The target is the molybdopterin synthase sulfur carrier subunit from Ochrophyta.

Target sequence: MSIEVKVLLFASAREAAGNISETSISLDEGATTATFRRVMAEKYPGLSSLVLDEDSLTLALNEEYIESEVVLKNGDTIALIPPISGG

Starting minibinder sequence: MMSIKEKFQQLIQAAIDLKEEIEKEGEKNVSEKTKENGEELLRALRIIKIKLDSPEARKAVKKIKRVLAQ

Predicted complex (target, then binder):
């Protein structure tokens, strides 16, 4: 069974995906945030270096930052928030 | 690995830094890059539902919003 995950892309992540600020992907039930990163890198090659570099790309799950690998559920929203320059 | 609190502070500090950049450029001469950074920052703060619990953070966000509204 598959789940649908909404993806919000910010700043350099949005640019790397081809100026896409919002999209969705289907994942197998039981998929984790690690699975999500790999699938996003495959689907959006321009994101590969960002999504696979956990130090550069901050993930938020359902409006909360995550500190560890999490199992995803149908209807989850993941925000890809790289560092945003303030100056 | 950064804590959740440290990640919040990173976004808040980015807002404070952006306010300083706006002041350096001049409110009437704010570059498109600075405006884009401001829009993205405000969007991120709204999505993460960060509470602005210091006067400095609130002043920064207020300045950014004002500049983007002009």
């Amino acid at each position: 069974m598959s789940i649908e995950v909404k993806v919000l892309l910010f700043a350099s992540a949005r640019e790397a995906a081809g100026n896409i600020s919002e999209t969705s992907i289907s994942l197998d039930e039981g998929a984790t945030t690690a699975t999500f990163r790999r699938v996003m890198a495959e689907k959006y090659p321009g994101l590969s270096s960002l999504v696979l570099d956990e130090d550069s790309l901050t993930l938020a799950l359902n409006e909360e930052y995550i500190e560890s690998e999490v199992v995803l559920k149908n209807g989850d929203t993941i925000a890809l928030i790289p560092p945003i320059s303030g100056g | 690995m950064m804590s959740i609190k440290e990640k919040f502070q990173q976004l808040i500090q980015a807002a404070i830094d952006l306010k300083e950049e706006i002041e350096k450029e001049g409110e009437k001469n704010v570059s498109e890059k600075t405006k884009e950074n401001g829009e993205e920052l405000l969007r991120a703060l709204r999505i993460i539902k960060i509470k602005l619990d210091s006067p400095e953070a609130r002043k920064a966000v207020k300045k950014i919003k004002r500049v983007l509204a002009q």

All structures here are computer models, and the effects on binding are predicted from them rather than measured.

## Design 1: Arg43Ala

Arg43Ala, in the binder's second helix, is predicted to weaken binding. The arginine lies against target Phe10 and hydrogen-bonds to the Leu9 backbone; with alanine, no reliable binding mode emerges. These contacts apparently outweigh any repulsion from nearby target Arg14. The starting sequence remains the template, the best design so far, on which each new one is built and judged.

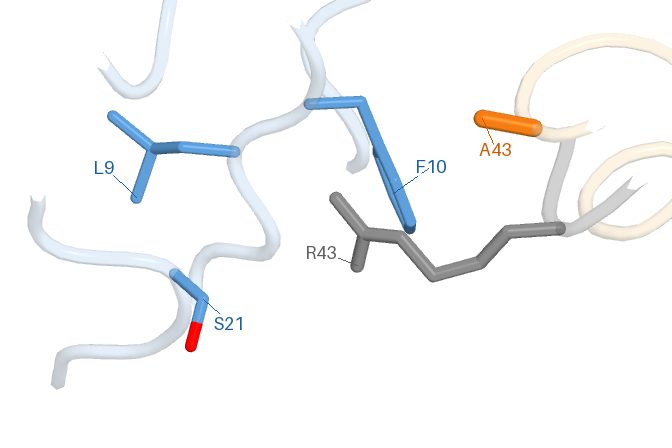
Arg43Ala, with the old side chain in gray, the new in orange, and target Leu9, Phe10 and Ser21 in blue. Each close-up shows one of several predicted models, with close polar atoms joined by dashes; the text goes by what most predictions agree on, which may be fewer bonds.

## Design 2: Glu21Gln

With Glu21Gln in the first helix, the modelled interface improves. Both side chains rest on the target's last residue, Gly87, so the contacts offer no explanation, although removing a negative charge near the terminal carboxylate may help. Gln21 enters the template.

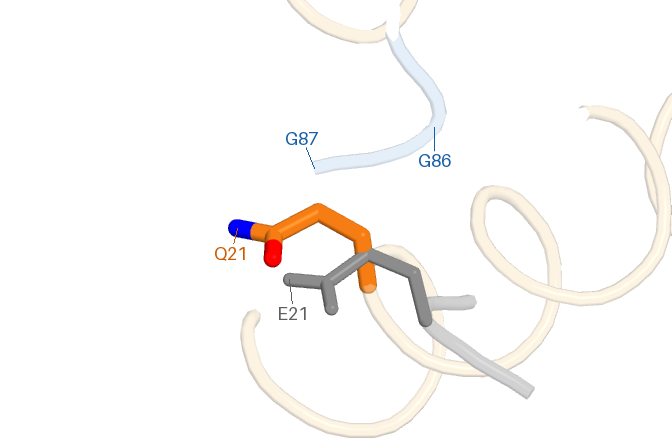
Glu21Gln beside target Gly86 and Gly87.

## Design 3: Glu40Val and Arg43Lys

Together, Glu40Val and Arg43Lys in the second helix are predicted to destabilize the complex severely. Binder Glu40 forms a salt bridge with target Arg14 and a hydrogen bond to the Ala11 backbone. Valine's side chain can do neither, and lysine lacks arginine's flat guanidinium group. The binder can no longer be placed with confidence, and the blame cannot be apportioned. Neither substitution is kept.

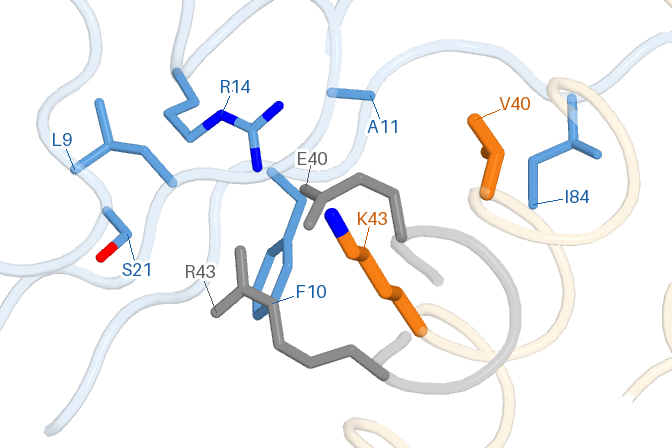
Glu40Val and Arg43Lys with target Leu9, Phe10, Ala11 and Arg14.

## Design 4: Arg43Ile

Predicted binding is much weaker with Arg43Ile. As with alanine, the geometry of the complex becomes uncertain. Hydrophobic bulk beside target Phe10 seems a poor substitute for arginine's reach and hydrogen bonding, and the template retains Arg43.

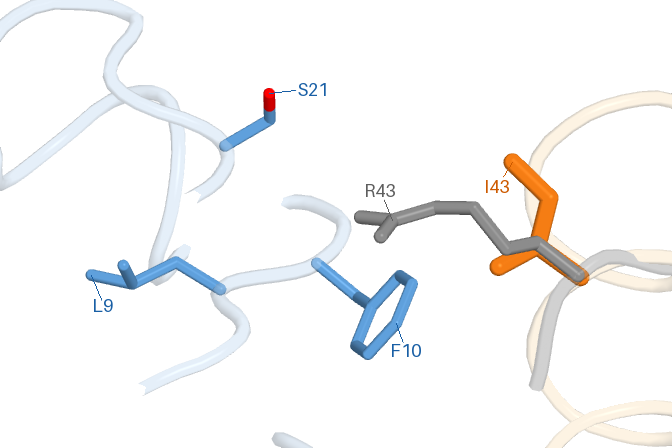
Arg43Ile near target Leu9, Phe10 and Ser21.

## Design 5: Ile48Val

Ile48Val, at the end of the second helix, is predicted to be harmless. Isoleucine touches target Tyr65 and Ile81, whereas valine, one carbon smaller, reaches only Tyr65. The Ile81 contact appears dispensable here, but nothing is gained and Ile48 stays.

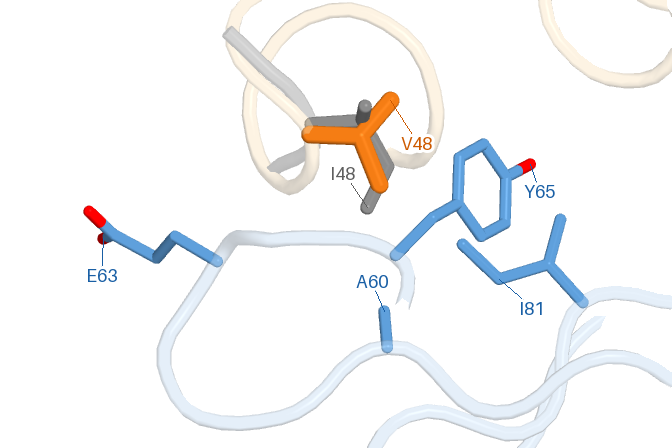
Ile48Val among target Ala60, Glu63, Tyr65 and Ile81.

## Design 6: Ala14Glu

Ala14Glu in the first helix leaves predicted binding about the same. Alanine only grazes the target's tail; glutamate lies against its Pro83 and Ile84 and hydrogen-bonds to the backbone of Ile84 and Ser85. Meanwhile, binder Asp17, Leu18 and Gln21 lose their packing on the terminal glycines, which plausibly cancels the gain. The template is unchanged.

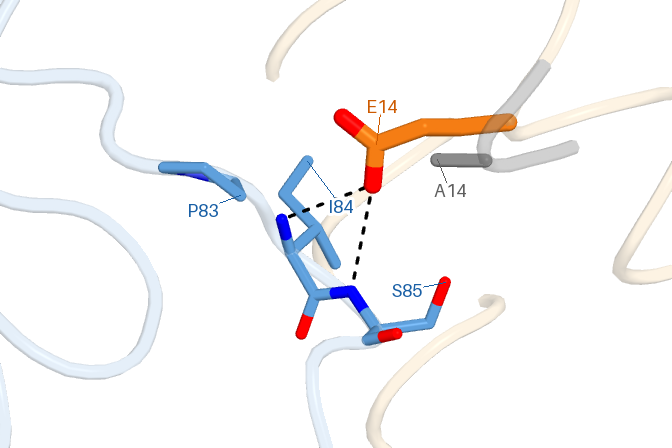
Ala14Glu alongside target Pro83, Ile84 and Ser85.

## Design 7: Ile4Arg and Glu40Asp

Ile4Arg in the first helix and Glu40Asp in the second are together predicted to strengthen binding greatly. Arg4 keeps isoleucine's contact with target Tyr65 but not with Glu67. Asp40 preserves glutamate's bonds to target Ala11 and Arg14 and also meets Ile84.

Elsewhere, binder Met2 engages target Asp55, and binder Lys7 bonds to the Glu54 backbone. Binder Arg43 loses its hydrogen bond to Leu9, and binder Ile48 and Lys49 lose some packing. The shorter acid may seat the binder more favorably, but neither substitution is tested alone. Both join the template.

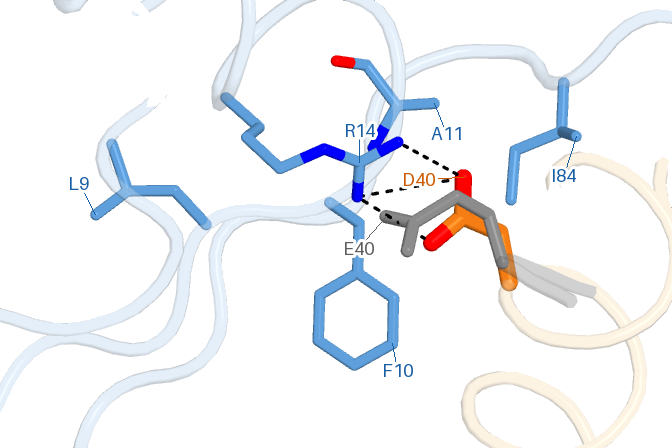
Glu40Asp with target Phe10, Ala11, Arg14 and Ile84.

## Design 8: Leu11Ile

The modelled interface deteriorates sharply with Leu11Ile in the first helix. Leucine nestles against target Ile81 and Ile84, while isoleucine merely brushes Tyr65. Binder Met2 and Lys7 lose their new contacts, although binder Ile48 regains target Ile81. Branching closer to the backbone probably makes the wrong shape for this hydrophobic patch, despite equal volume. Leu11 is retained.

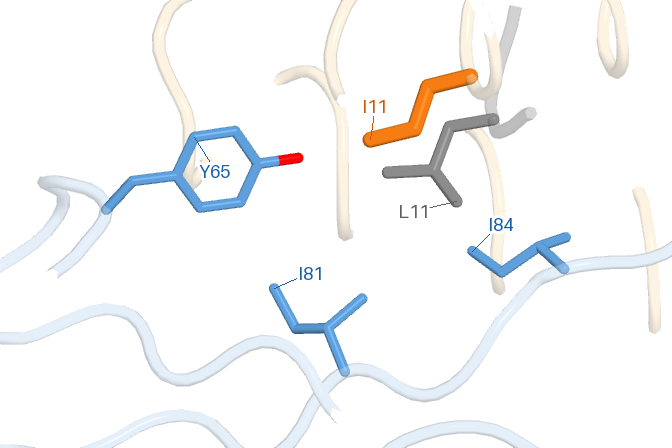
Leu11Ile with target Tyr65, Ile81 and Ile84.

## Design 9: Ala14His

Ala14His is predicted to be very harmful. Alanine sits just within reach of target Ile84 to Gly86, and the histidine variant yields no dependable model of the complex. Since glutamate is tolerated, size alone is an unlikely cause; a rigid ring may crowd the tail where a flexible chain adapts. Ala14 stays.

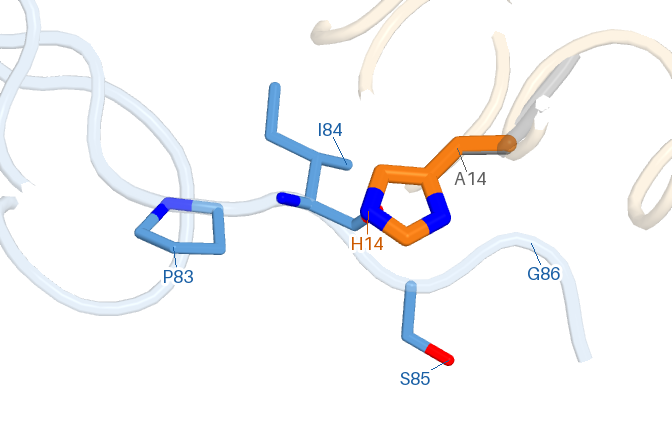
Ala14His laid onto the template's pose, with target Pro83 through Gly86.

## Design 10: Met1Ser

Met1Ser, at the binder's amino terminus, is predicted to stabilize the complex. Either residue makes only glancing contact with target Asp55, leaving the gain unexplained. Ser1 is carried forward.

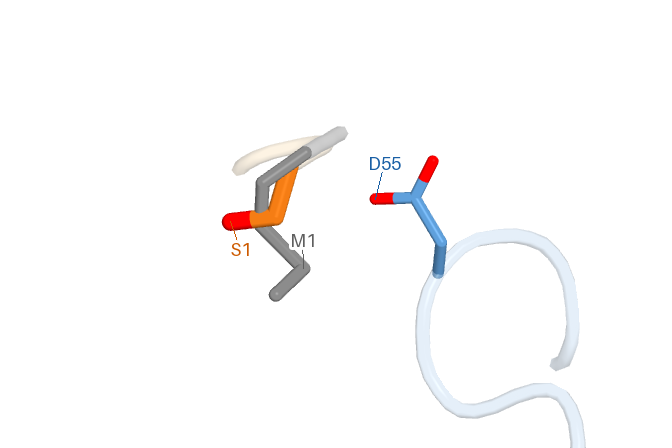
Met1Ser near target Asp55.

## Design 11: Ile48Leu

Predicted binding is stronger with Ile48Leu. In the current template isoleucine only skims the target, whereas leucine settles onto its Thr58, Tyr65 and Ile81, while binder Lys7 gives up packing on Tyr65. Leucine's more distant branch presumably carries its methyl groups closer to this surface. The design becomes the template.

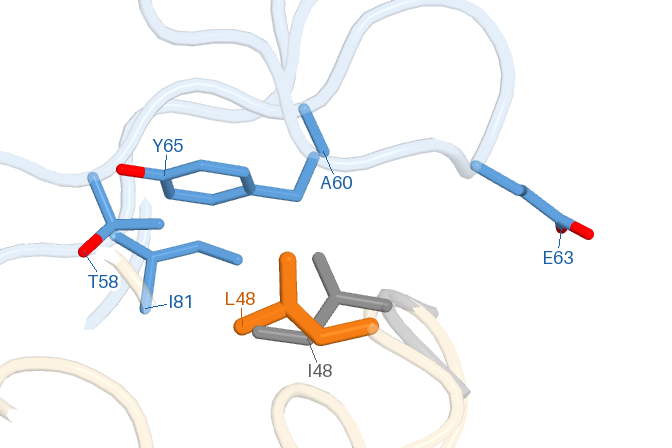
Ile48Leu with target Thr58, Tyr65 and Ile81.

## Design 12: Met2Asn

Met2Asn, in the binder's opening loop, is predicted to be neutral. Methionine takes part in a backbone hydrogen bond with target Asp55, while asparagine finds no lasting partner, suggesting that this bond contributes little. The template keeps Met2.

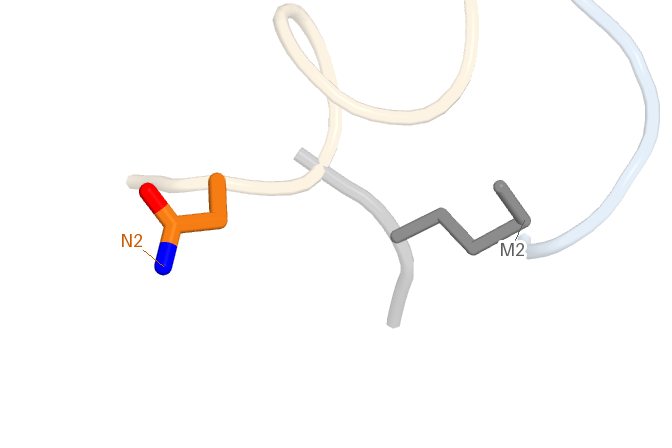
Met2Asn, with the old binder laid onto the new pose and no target residue near enough to draw.

## Design 13: Lys7Thr and Leu41Ser

Combining Lys7Thr in the first helix with Leu41Ser in the second is predicted to weaken binding greatly. Lysine hydrogen-bonds to the backbone of target Glu54 and Leu57; the shorter threonine instead rests on Thr58 and Tyr65. Serine retains little of Leu41's contact with target Ile84, and binder Met2, Leu11 and Glu36 also lose contacts. Either substitution, or both, could be responsible, and neither is adopted.

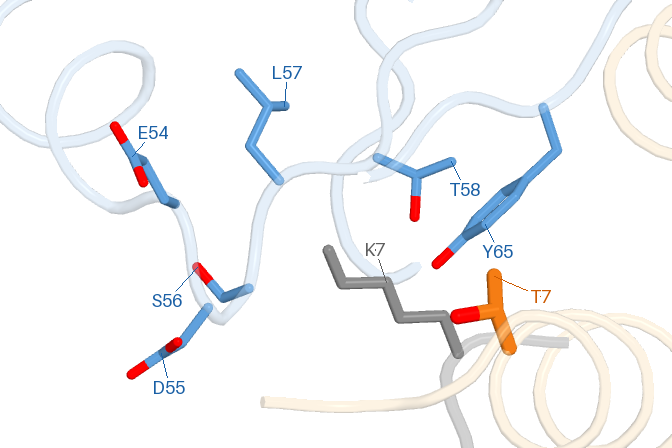
Lys7Thr with target Glu54 through Thr58 and Tyr65.

## Design 14: Leu18His

Leu18His in the first helix has no clear effect on predicted binding. Both residues lie against target Gly86 and hydrogen-bond to its backbone, leucine through its own main chain. That continuity may explain the tolerance, even though binder Asn37 loses its bond to target Ser85. Leu18 remains.

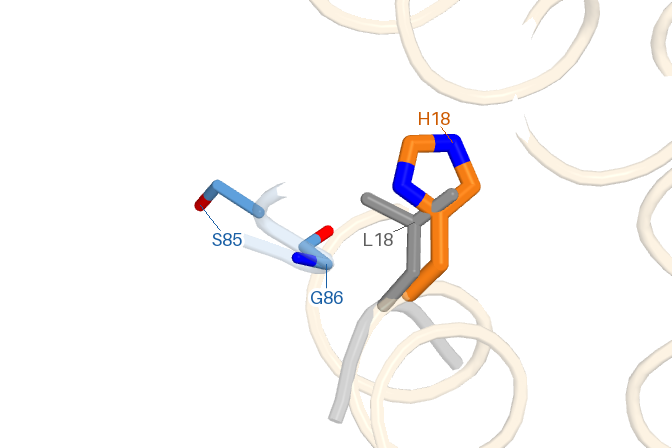
Leu18His beside target Ser85 and Gly86.

## Design 15: Met2Leu and Ala14Gly

With Met2Leu and Ala14Gly, predicted stability is essentially unchanged. Leu2 trades the backbone bond to target Asp55 for packing on Asp55 and Ser56, and Gly14, like alanine, scarcely meets the tail. Binder Gln21, Asn37 and Asp40 gain contacts as Asp17, Leu18 and Glu36 lose some, apparently an even exchange. The template stands.

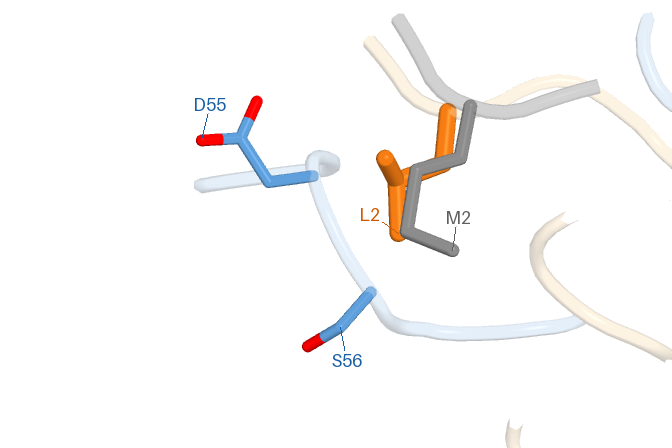
Met2Leu next to target Asp55 and Ser56.

## Design 16: Asp40Val

Asp40Val is predicted to destabilize the complex. The salt bridge to target Arg14 and hydrogen bond to Ala11 give way to nonpolar contacts with Phe10, Pro82 and Ile84. The binder shifts, its Met2, Arg4 and Lys7 now bonding to target Tyr65, Glu67 and Thr58, respectively. Added packing seems unable to replace the carboxylate as an anchor, and Asp40 is kept.

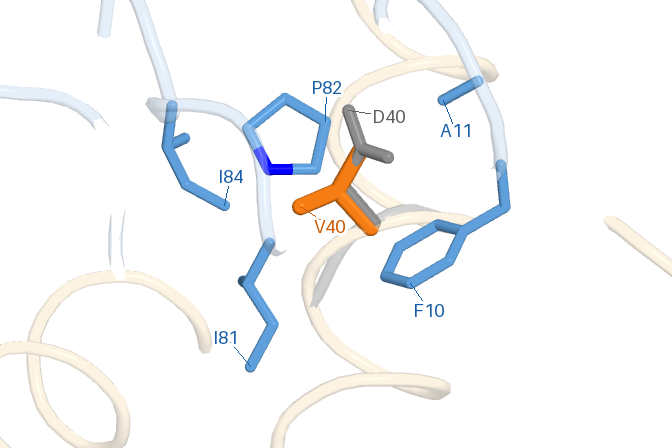
Asp40Val, with the old binder laid onto the new pose, near target Phe10, Ala11, Pro82 and Ile84.

## Design 17: Lys49Arg

Lys49Arg, in the loop after the second helix, is predicted to neither help nor harm. Arginine preserves lysine's hydrogen bond to the backbone of target Glu63 and adds packing and a salt bridge there, while binder Glu36 loses packing on target Arg14. The new ion pair may barely repay the cost of shedding water. Lys49 stays.

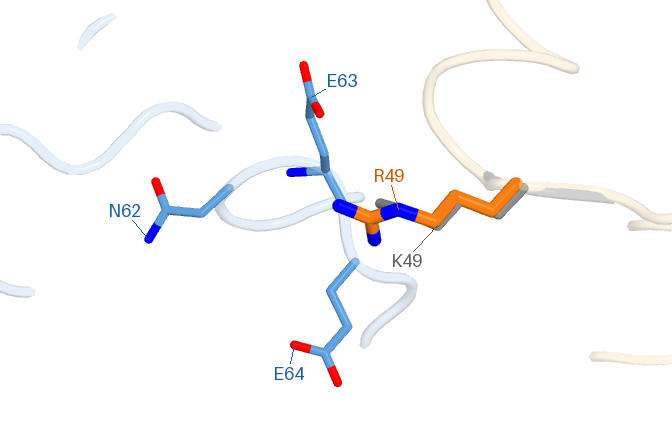
Lys49Arg with target Asn62, Glu63 and Glu64.

## Design 18: Arg4Lys

Predicted binding holds steady with Arg4Lys. Both long, basic side chains lean on target Tyr65, so the guanidinium group appears unnecessary here. The template retains Arg4.

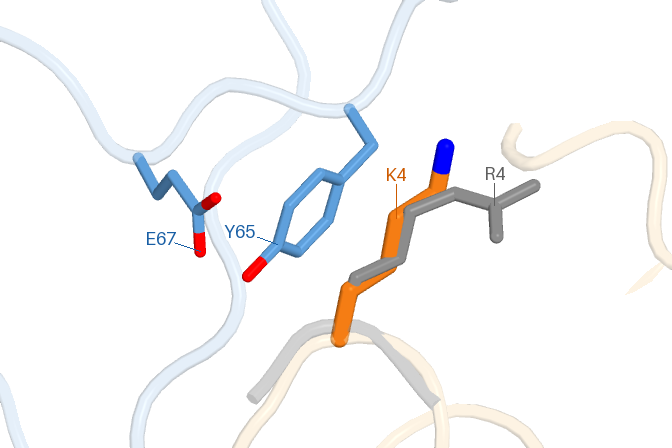
Arg4Lys near target Tyr65 and Glu67.

## What the predictions favor

The best design overall is design 11, which carries Met1Ser, Ile4Arg, Glu21Gln, Glu40Asp and Ile48Leu. Its interface is modelled with confidence, and its predicted binding is much stronger than that of the start.

Final sequence: SMSRKEKFQQLIQAAIDLKEQIEKEGEKNVSEKTKENGEDLLRALRILKIKLDSPEARKAVKKIKRVLAQ

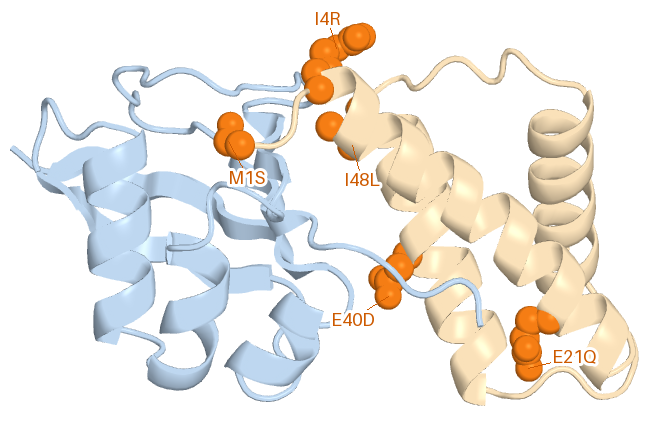
The final complex, with the target in pale blue, the binder in pale orange and side chains that differ from the start as orange spheres.

The predictions favor leucine at binder positions 11 and 48, which between them cover target Thr58, Tyr65, Ile81 and Ile84. Beside this hydrophobic center, they favor an acid at 40 to bond with target Ala11 and Arg14, and arginine at 43 against target Phe10. Asp40 and Arg4 are supported as a pair, as is keeping Lys7 and Leu41. Gln21 and Ser1 are preferred for less clear reasons.

Binder positions 2, 4, 18 and 49 tolerate the alternatives tried, and extra contacts there need not improve predicted binding. The models argue against isoleucine at 11, histidine at 14 beside the target's tail, valine in place of the acid at 40, and nonpolar replacements for Arg43.